# Fitting a minibinder to the UPF0102 protein CMK05_11400

The target is CMK05_11400, a UPF0102 family protein from Hyphomonadaceae. Its site is a helix face rich in aromatic and aliphatic side chains, bordered by strands, loops and several basic residues.

Target sequence: MPRGARQKAEAAGRFAEHYAEFILFLKGYRTLGRREKLPSGELDLVCRKGDLIVIVEVKKRKTFELGAEAVPASSWQRIGRAADLYLARGSGQYYNSDRRYDLFIVLPGLRFCHIHDAWRPDFPLTHG

The starting minibinder, 64 residues long: DEEEFKKKLETLIDLAEELGIDVDKLLAVVRKVLKEDGDREFEVDLDYEDNGKIKEVTVKRKER

Folding the sequences together gives this model.
Amino acid sequence: MPRGARQKAEAAGRFAEHYAEFILFLKGYRTLGRREKLPSGELDLVCRKGDLIVIVEVKKRKTFELGAEAVPASSWQRIGRAADLYLARGSGQYYNSDRRYDLFIVLPGLRFCHIHDAWRPDFPLTHG
Amino acid sequence: DEEEFKKKLETLIDLAEELGIDVDKLLAVVRKVLKEDGDREFEVDLDYEDNGKIKEVTVKRKER
């Protein structure tokens, strides 16, 4: 990848995350953490809205459909484990709060789609 | 709070300028989100320097 193109791609990724964070802030969300690295994975944004903790994954894609499929179940599972660790390691005040896992899709032309409840932890049993 | 709003917006504008993204379009989106979400406590105004860079960001509560 050309050097200038890599720098622009990195800046575009940073812009997408800050853009999502700001749009969420306008909607009443408050950021508790950004780009939080945990042993099981990385959290793009950890927010709260009232008593609700919202874990938000941010994806920049050319279309809604590409964004909506951008996070496979295995990635969500890592995100869920990272969220457990993040909320346990801080003050602990949000550990028992209700949670929601959202997807924020940044589209061309400064468009976006904020999908509430994009993933729910499930408890798959392969052998009981 | 207004100071956190301003800091977040300034960061976003700096990145938009780095990428050549039209800041006026960005602010139009911000105003639209504030209007459409029903919880519109703030208006945003920009002051520009002669070179086109943003001099000042003003955040005000909307009049009722």
């Amino acid at each position: 990848m050309p050097r200038g193109a890599r720098q622009k791609a990195e800046a575009a990724g940073r812009f997408a995350e800050h853009y999502a964070e700001f749009i969420l802030f306008l909607k009443g969300y408050r950021t508790l953490g950004r780009r939080e690295k945990l042993p099981s994975g990385e959290l793009d944004l950890v927010c709260r809205k009232g008593d609700l903790i919202v874990i938000v994954e941010v994806k920049k894609r050319k279309t809604f459909e590409l964004g909506a499929e951008a996070v496979p179940a295995s990635s969500w599972q890592r995100i869920g484990r990272a969220a457990d660790l993040y909320l346990a390691r801080g003050s602990g005040q949000y550990y028992n709060s209700d949670r929601r896992y959202d997807l924020f899709i940044v589209l061309p032309g400064l468009r976006f789609c904020h999908i509430h409840d994009a993933w729910r932890p499930d408890f798959p049993l392969t052998h009981g | 709070d207004e100071e956190e709003f301003k800091k977040k917006l300034e960061t976003l504008i700096d990145l938009a300028e780095e990428l050549g993204i039209d800041v006026d379009k960005l602010l139009a989106v911000v105003r639209k989100v504030l209007k459409e979400d029903g919880d519109r406590e703030f208006e945003v105004d920009l002051d520009y320097e002669d070179n086109g860079k943003i001099k000042e960001v003003t955040v005000k509560r909307k009049e009722r």

Every structure and outcome here is computed by a prediction model, and none is measured in an assay. Each candidate is made from the incumbent, the best design so far, and its mutations are carried forward only if it scores above that design.

## The second helix

The first candidate changes binder Val33 to Ile and Leu34 to Phe. Val33 rests against target Leu26, Lys27 and Phe112, and Leu34 also meets target Leu26. The pair scores below the incumbent. Ile33 trades target Lys27 for Ile23, Phe34 finds no new partner, and binder Asp37 loses touch with target Lys27. The added bulk may draw this end of the binder away from the lysine, though neither mutation can be singled out.

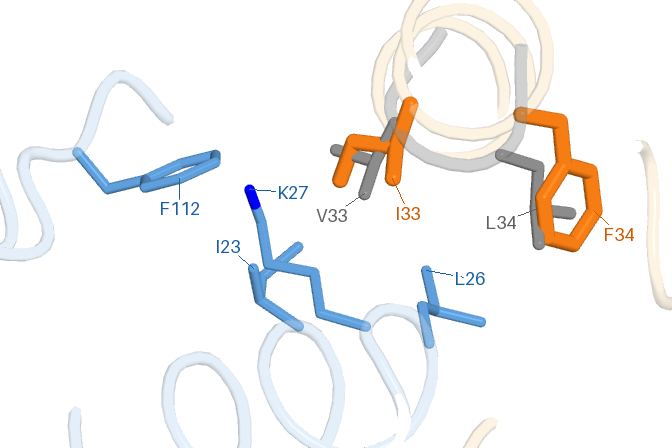
Binder Val33 to Ile and Leu34 to Phe, with old side chains in gray, new ones in orange, and target Ile23, Leu26, Lys27 and Phe112 in blue. Throughout, dashed lines are the polar contacts of just the one model drawn; a bond that most other predictions lack is treated as absent in the text.

## The first helix and the aromatic face

Next, binder Leu15 goes to Met. This first-helix leucine lies across target Arg14, Phe15 and His18. The candidate scores above the starting design and becomes the incumbent. Methionine touches the same residues, so the contacts alone do not explain the gain; its flexible, unbranched chain may settle among them more comfortably.

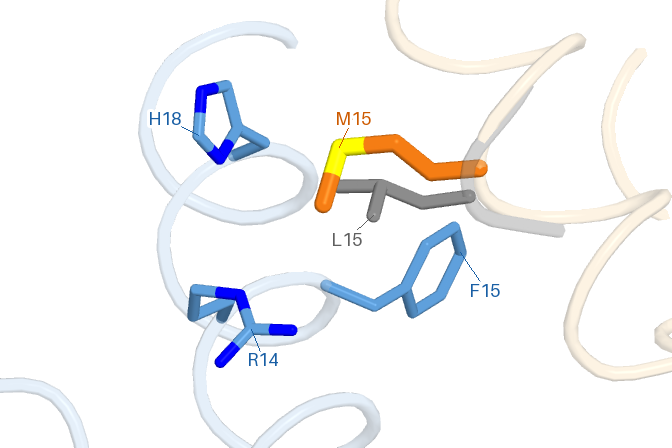
Binder Leu15 to Met, beside target Arg14, Phe15 and His18.

Binder Met15 to Leu then comes with Lys25 to Val. Met15 has the neighbours just described, while Lys25, on the second helix, touches target Gly109 and Leu110 and hydrogen bonds to the glycine's backbone. This combination scores below the incumbent. Leu15 keeps the methionine's partners, Val25 retains only target Leu110, and binder Ala16 leaves target Phe15. Undoing the methionine could account for the drop, so the value of the hydrogen bond is uncertain.

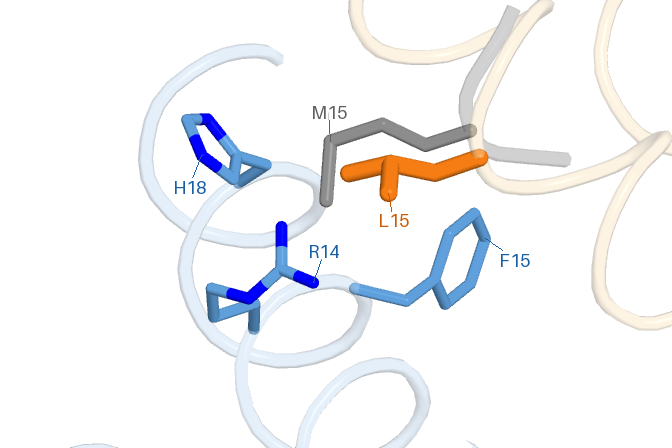
Binder Met15 to Leu, with target Arg14, Phe15 and His18.

Binder Phe5 to Leu removes a ring that sits among target Phe22, Phe25 and Leu26. The result is about level with the incumbent, and Phe5 stays. Leucine reaches the same cluster, which suggests that a hydrophobic side chain serves here whether or not it is aromatic.

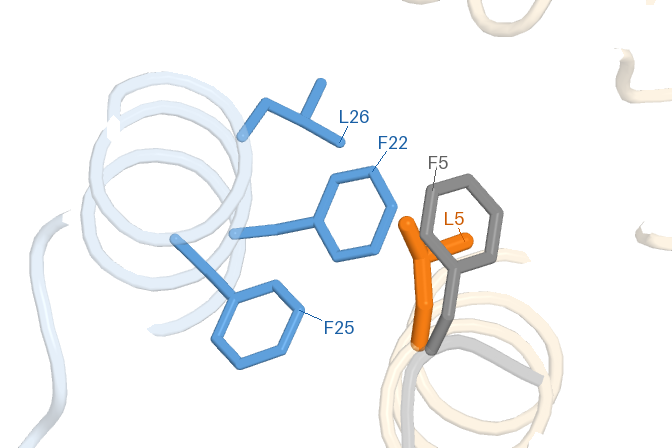
Binder Phe5 to Leu, next to target Phe22, Phe25 and Leu26.

Two turns along, binder Leu12 to Tyr alters a residue surrounded by target Phe15, His18, Tyr19 and Phe22. It scores below the incumbent. Tyrosine keeps only Phe22, binder Phe5 and Lys8 both lose that ring, and the salt bridge from binder Lys8 to target Glu21 breaks. The long, rigid phenol probably fits the hollow poorly and displaces its neighbours.

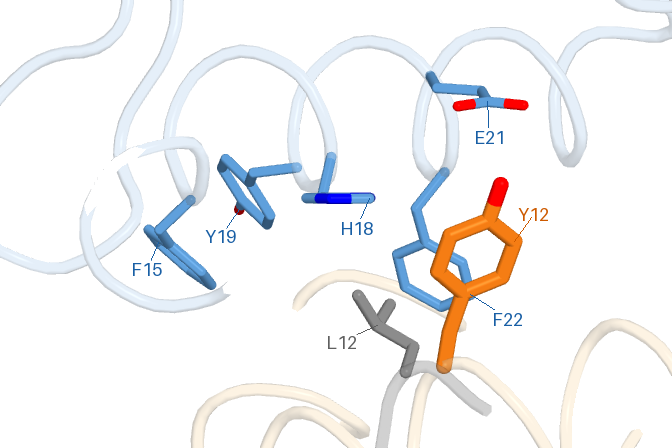
Binder Leu12 to Tyr, among target Phe15, His18, Tyr19, Glu21 and Phe22.

## Around the helical pair

On the second helix, binder Val33 to Tyr replaces the side chain facing target Leu26, Lys27 and Phe112. The score falls below the incumbent's. Tyr33 keeps the leucine and lysine but loses Phe112, while binder Val30 parts from target Leu26 and binder Ala16 from target Phe15. As in the isoleucine candidate, extra bulk in itself seems to offer nothing here.

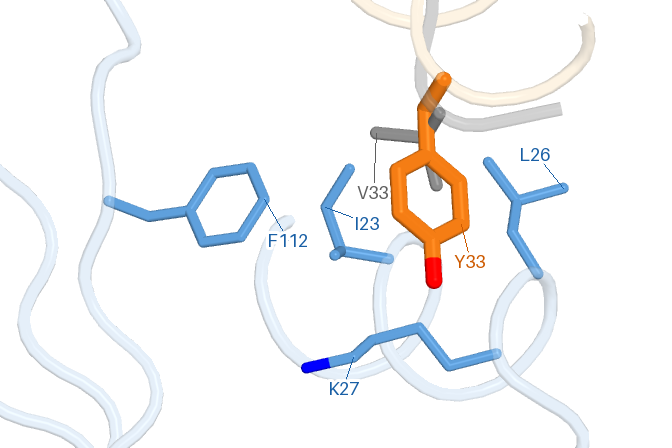
Binder Val33 to Tyr, with target Ile23, Leu26, Lys27 and Phe112.

Binder Ile21 to Trp falls in the loop between the helices, where isoleucine spans target Phe15 and Leu110. This candidate scores far below the incumbent. Tryptophan touches both residues too, and only the contact of binder Ala16 with target Phe15 disappears. That hardly explains so large a drop, although the indole may crowd the turn.

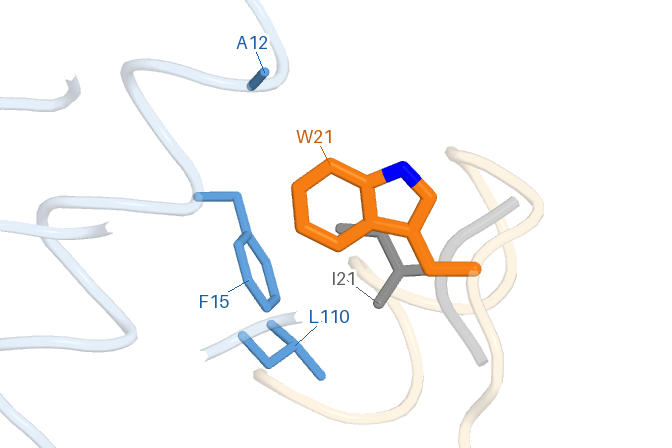
Binder Ile21 to Trp, near target Ala12, Phe15 and Leu110.

The next candidate combines binder Leu12 to Ala, in the aromatic hollow, with Leu34 to Trp, against target Leu26. It lands far below the incumbent. Ala12 touches target Phe22 and makes a backbone hydrogen bond to His18, but the packing against Phe15, His18 and Tyr19 is gone. Trp34 still meets only target Leu26. An underfilled hollow is a likely cause, though the tryptophan may share the blame.

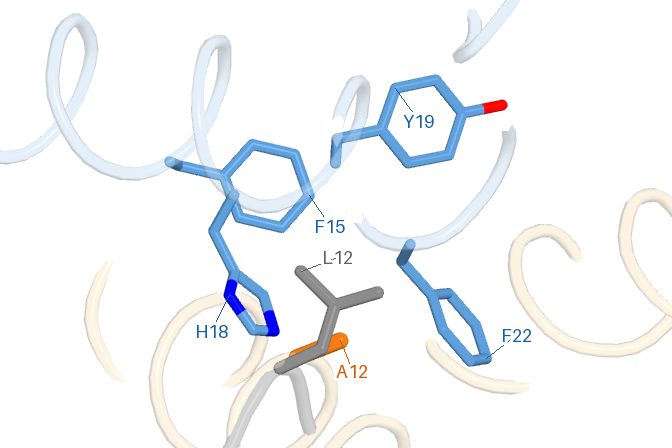
Binder Leu12 to Ala, among target Phe15, His18, Tyr19 and Phe22.

Binder Phe5 to Ile is paired with Arg40 to Gly. Phe5 lies on target Phe22, Phe25 and Leu26, whereas Arg40, in a loop, has no lasting contact. The score is essentially unchanged, and neither mutation is kept. Ile5 gives up target Phe25, and binder Lys8 loses its salt bridge to target Glu21 while escaping the like charge of target Arg34. Those electrostatic changes may offset each other, and position 5 again looks tolerant.

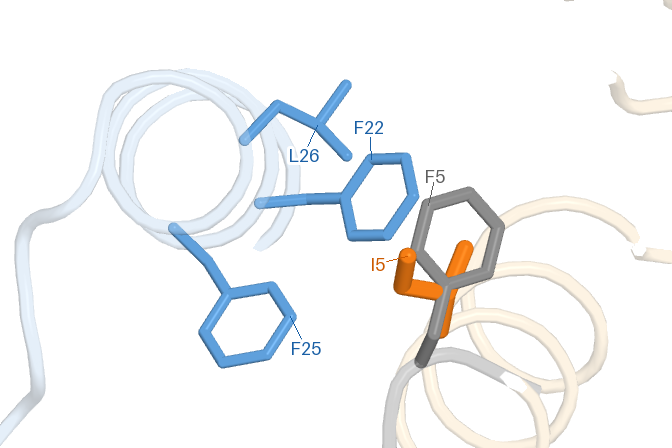
Binder Phe5 to Ile, beside target Phe22, Phe25 and Leu26.

## The region of target Lys27 and Phe112

Binder Val33 to Gln comes with Asp37 to Glu, in the loop after the second helix. Val33 touches target Leu26, Lys27 and Phe112, and Asp37 lies against Lys27 without forming a salt bridge. The candidate scores far above the incumbent and replaces it.

Gln33 now lies along target Arg111 and Phe112 and hydrogen bonds to the Phe112 backbone. Glu37, a methylene longer than aspartate, forms a salt bridge with target Lys27 and also touches Phe112. The pose shifts as well: binder Leu26, Val29 and Val30 gain target Phe15, Leu110 and Tyr19, respectively, while binder Lys8 and Lys25 shed some packing. Polar groups with enough reach plausibly seat the second helix more closely, though this candidate cannot divide the credit.

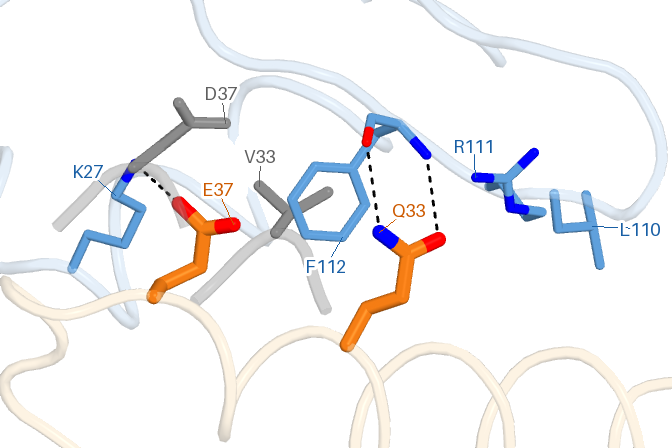
Binder Val33 to Gln and Asp37 to Glu, with the old binder laid onto the new pose beside target Lys27, Leu110, Arg111 and Phe112.

Binder Glu37 to Asn shortens and neutralizes the side chain that pairs with target Lys27 and leans on Phe112. The result is far below the incumbent. Asn37 hydrogen bonds to the backbone of target Leu26 instead, and the recently gained contacts of binder Leu26, Val29 and Val30 vanish. Since aspartate made no salt bridge either, the position appears to need both length and negative charge.

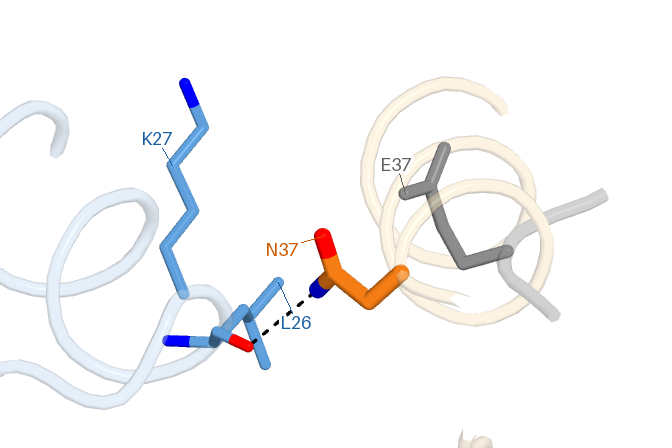
Binder Glu37 to Asn near target Leu26 and Lys27, with the old binder superposed on the new pose.

Binder Gln33 to Val is then combined with Arg40 to Gly. Gln33 holds the backbone of target Phe112, while Arg40 only grazes target Leu26 and Lys27. Together they score far below the incumbent. Val33 touches target Leu26 and Phe112 without the hydrogen bond, Gly40 has no stable partner, and the same second-helix contacts are lost. Gly40 was tolerated in the earlier pose, so the missing glutamine amide is the likelier cause.

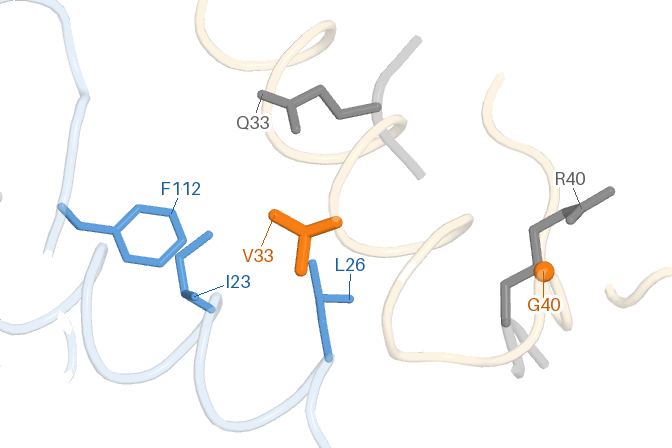
Binder Gln33 to Val and Arg40 to Gly, with the old binder overlaid on the new pose by target Ile23, Leu26 and Phe112.

## Along the flanks of the target helix

The next mutations are binder Phe5 to Ile and Lys8 to Tyr. Phe5 occupies its hydrophobic cluster, and Lys8 pairs with target Glu21, touches Phe25 and sits near Arg34. This candidate scores below the incumbent. Tyr8 contacts target His18, Glu21 and Phe25, with hydrogen bonds in place of the salt bridge, while binder Ile5 and Val30 lose target Phe22. Because Ile5 was tolerated before, suspicion falls on the tyrosine.

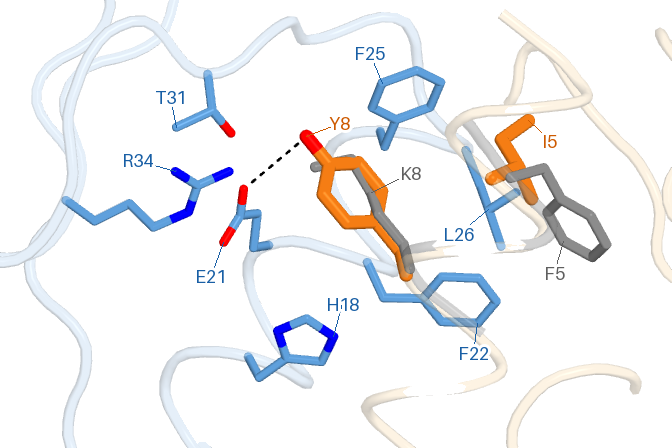
Binder Lys8 to Tyr and Phe5 to Ile, with target His18, Glu21, Phe22, Phe25, Leu26 and Arg34.

Binder Leu19 to Trp is tried with Phe42 to Thr. Leu19 ends the first helix against target Ala11 and Phe15. Phe42, on the first strand, now covers target Phe25 and Leu26 and shares a main-chain hydrogen bond with that leucine. The score drops far below the incumbent's. Trp19 keeps only target Ala11, Thr42 disengages, and the second helix loses packing. Either mutation could be responsible, since each gives up hydrophobic contact.

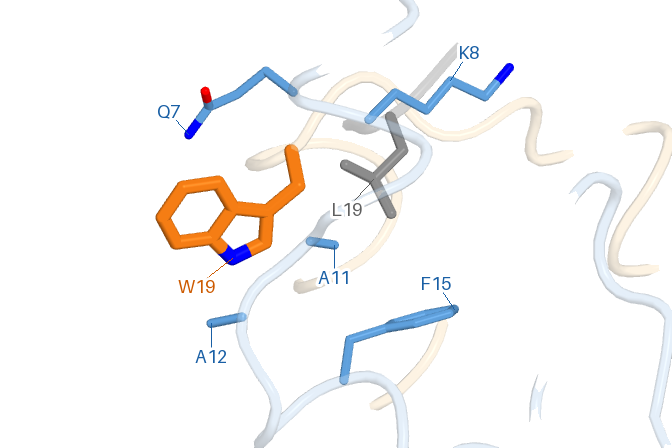
Binder Leu19 to Trp, beside target Gln7, Lys8, Ala11, Ala12 and Phe15.

Binder Lys25 to Gln changes a residue that, in the present pose, merely brushes target Gly109. It scores on a par with the incumbent, so lysine remains. Glutamine makes only glancing contact with target Gly109 and Leu110, suggesting that charge matters little at this edge.

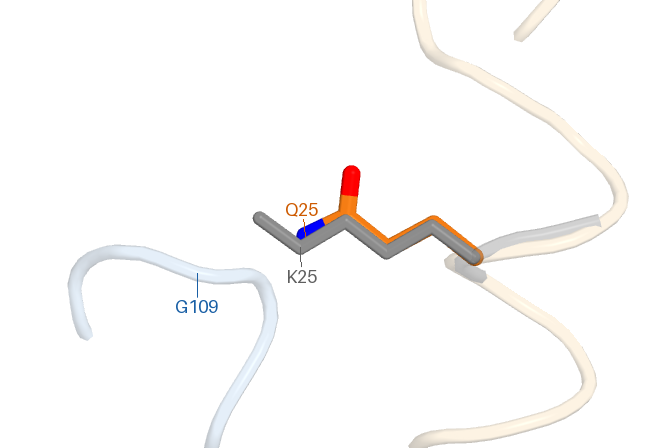
Binder Lys25 to Gln, near target Gly109.

Binder Phe5 to Ile now accompanies Phe42 to Tyr. Both phenylalanines touch target Phe25 and Leu26, and Phe5 also reaches Phe22. The pair scores above the incumbent, and both mutations are carried forward. Ile5 keeps the whole cluster, while Tyr42 retains the packing and main-chain bond with target Leu26 but leaves Phe25. No new contact explains the gain. Ile5's earlier neutrality points tentatively to the tyrosine, whose hydroxyl may suit a partly exposed rim.

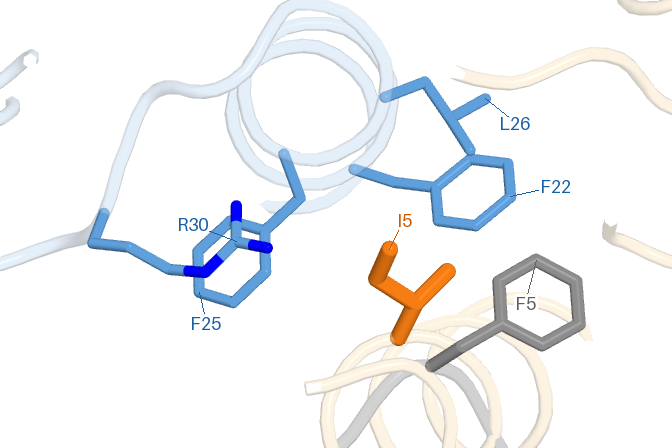
Binder Phe5 to Ile, with target Phe22, Phe25, Leu26 and Arg30.

Binder Lys8 to Phe replaces the side chain that rests on target Phe25 and forms a salt bridge with Glu21. It comes in below the incumbent. The ring lies against target Glu21, Phe22 and Phe25 but offers the carboxylate no partner. Considering the tyrosine candidate too, an uncharged ring seems a poor neighbour for Glu21, even though the bridge itself was once lost without evident cost.

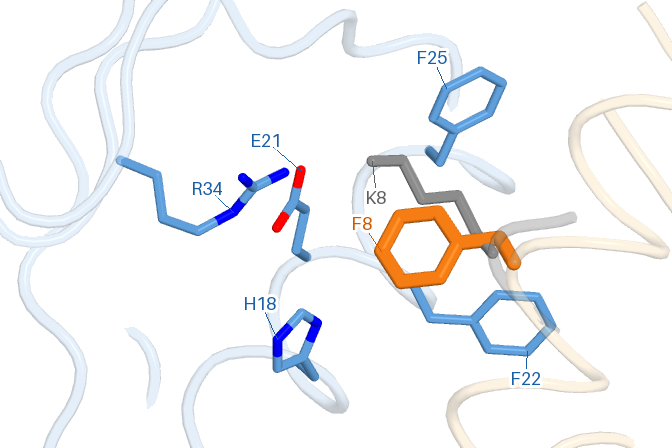
Binder Lys8 to Phe, among target His18, Glu21, Phe22, Phe25 and Arg34.

## The rim at the end of the target helix

Binder Asp1 to Tyr is coupled with Tyr42 to Val. Asp1 forms a salt bridge with target Arg30, and Tyr42 holds target Leu26 through packing and its main chain. The candidate scores far below the incumbent. Tyr1 moves onto target Phe25, Val42 makes no lasting contact, and binder Ala16 and Leu26 lose target Phe15. Valine echoes threonine, hinting that short, branched residues cannot keep the strand docked, but the lost salt bridge may also count.

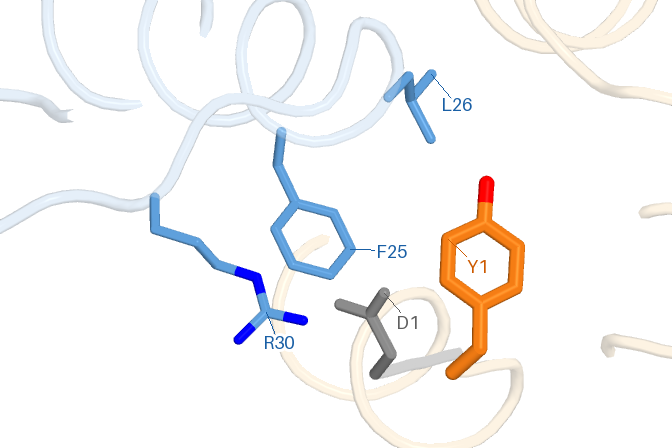
Binder Asp1 to Tyr, next to target Phe25, Leu26 and Arg30.

Binder Asp39 to Leu alters a loop residue that forms salt bridges with target Lys27 and Lys49. Its score is far below the incumbent's. Leucine only skims target Leu26, both bridges are gone, and packing on target Phe15 and Phe25 thins. The carboxylate probably tethers the loop to this basic patch and helps set the whole pose.

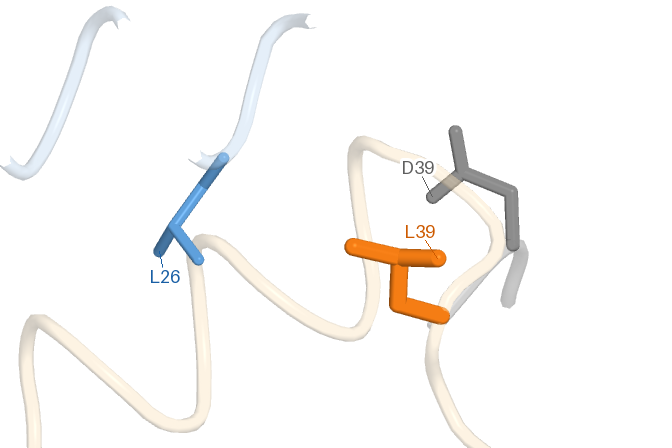
Binder Asp39 to Leu near target Leu26, with the old binder laid onto the new pose.

## The whole interface

The best design carries Phe5 to Ile, Leu15 to Met, Val33 to Gln, Asp37 to Glu and Phe42 to Tyr. It scores far above the start, and its interface is predicted with confidence.

Final sequence: DEEEIKKKLETLIDMAEELGIDVDKLLAVVRKQLKEEGDREYEVDLDYEDNGKIKEVTVKRKER

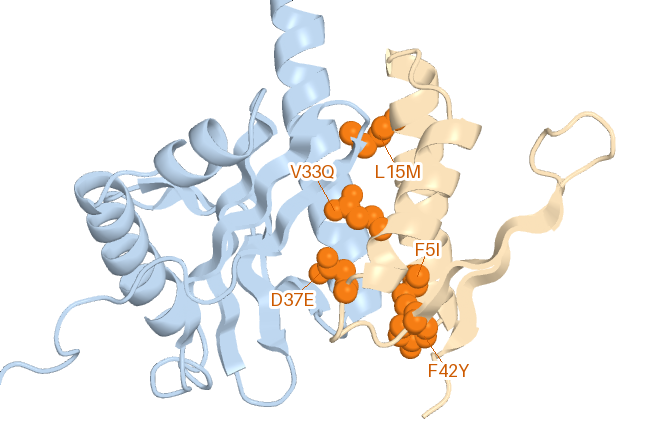
The final complex, with the target in pale blue, the binder in pale orange and side chains that differ from the start as orange spheres.

The predictions favor medium-sized hydrophobic side chains against the target's aromatic helix face: on the binder, Leu12 in the central hollow, Met15 beside it, and Leu19 and Ile21 around target Phe15. Binder position 5 accepts Phe, Leu or Ile, and position 25 takes Lys or Gln. At the rim, they favor binder Gln33 reaching the backbone of target Phe112, binder Glu37 and Asp39 meeting the target's lysines, and binder Lys8 facing target Glu21. An aromatic residue at binder position 42 goes with a main-chain bond to target Leu26.

The same predictions argue against large rings at binder positions 8, 12, 21 and 33, and against removing the acids at 37 or 39. Less certainly, because those mutations came in pairs, they also disfavor enlarging binder positions 19 and 34 or shrinking 12 and 42.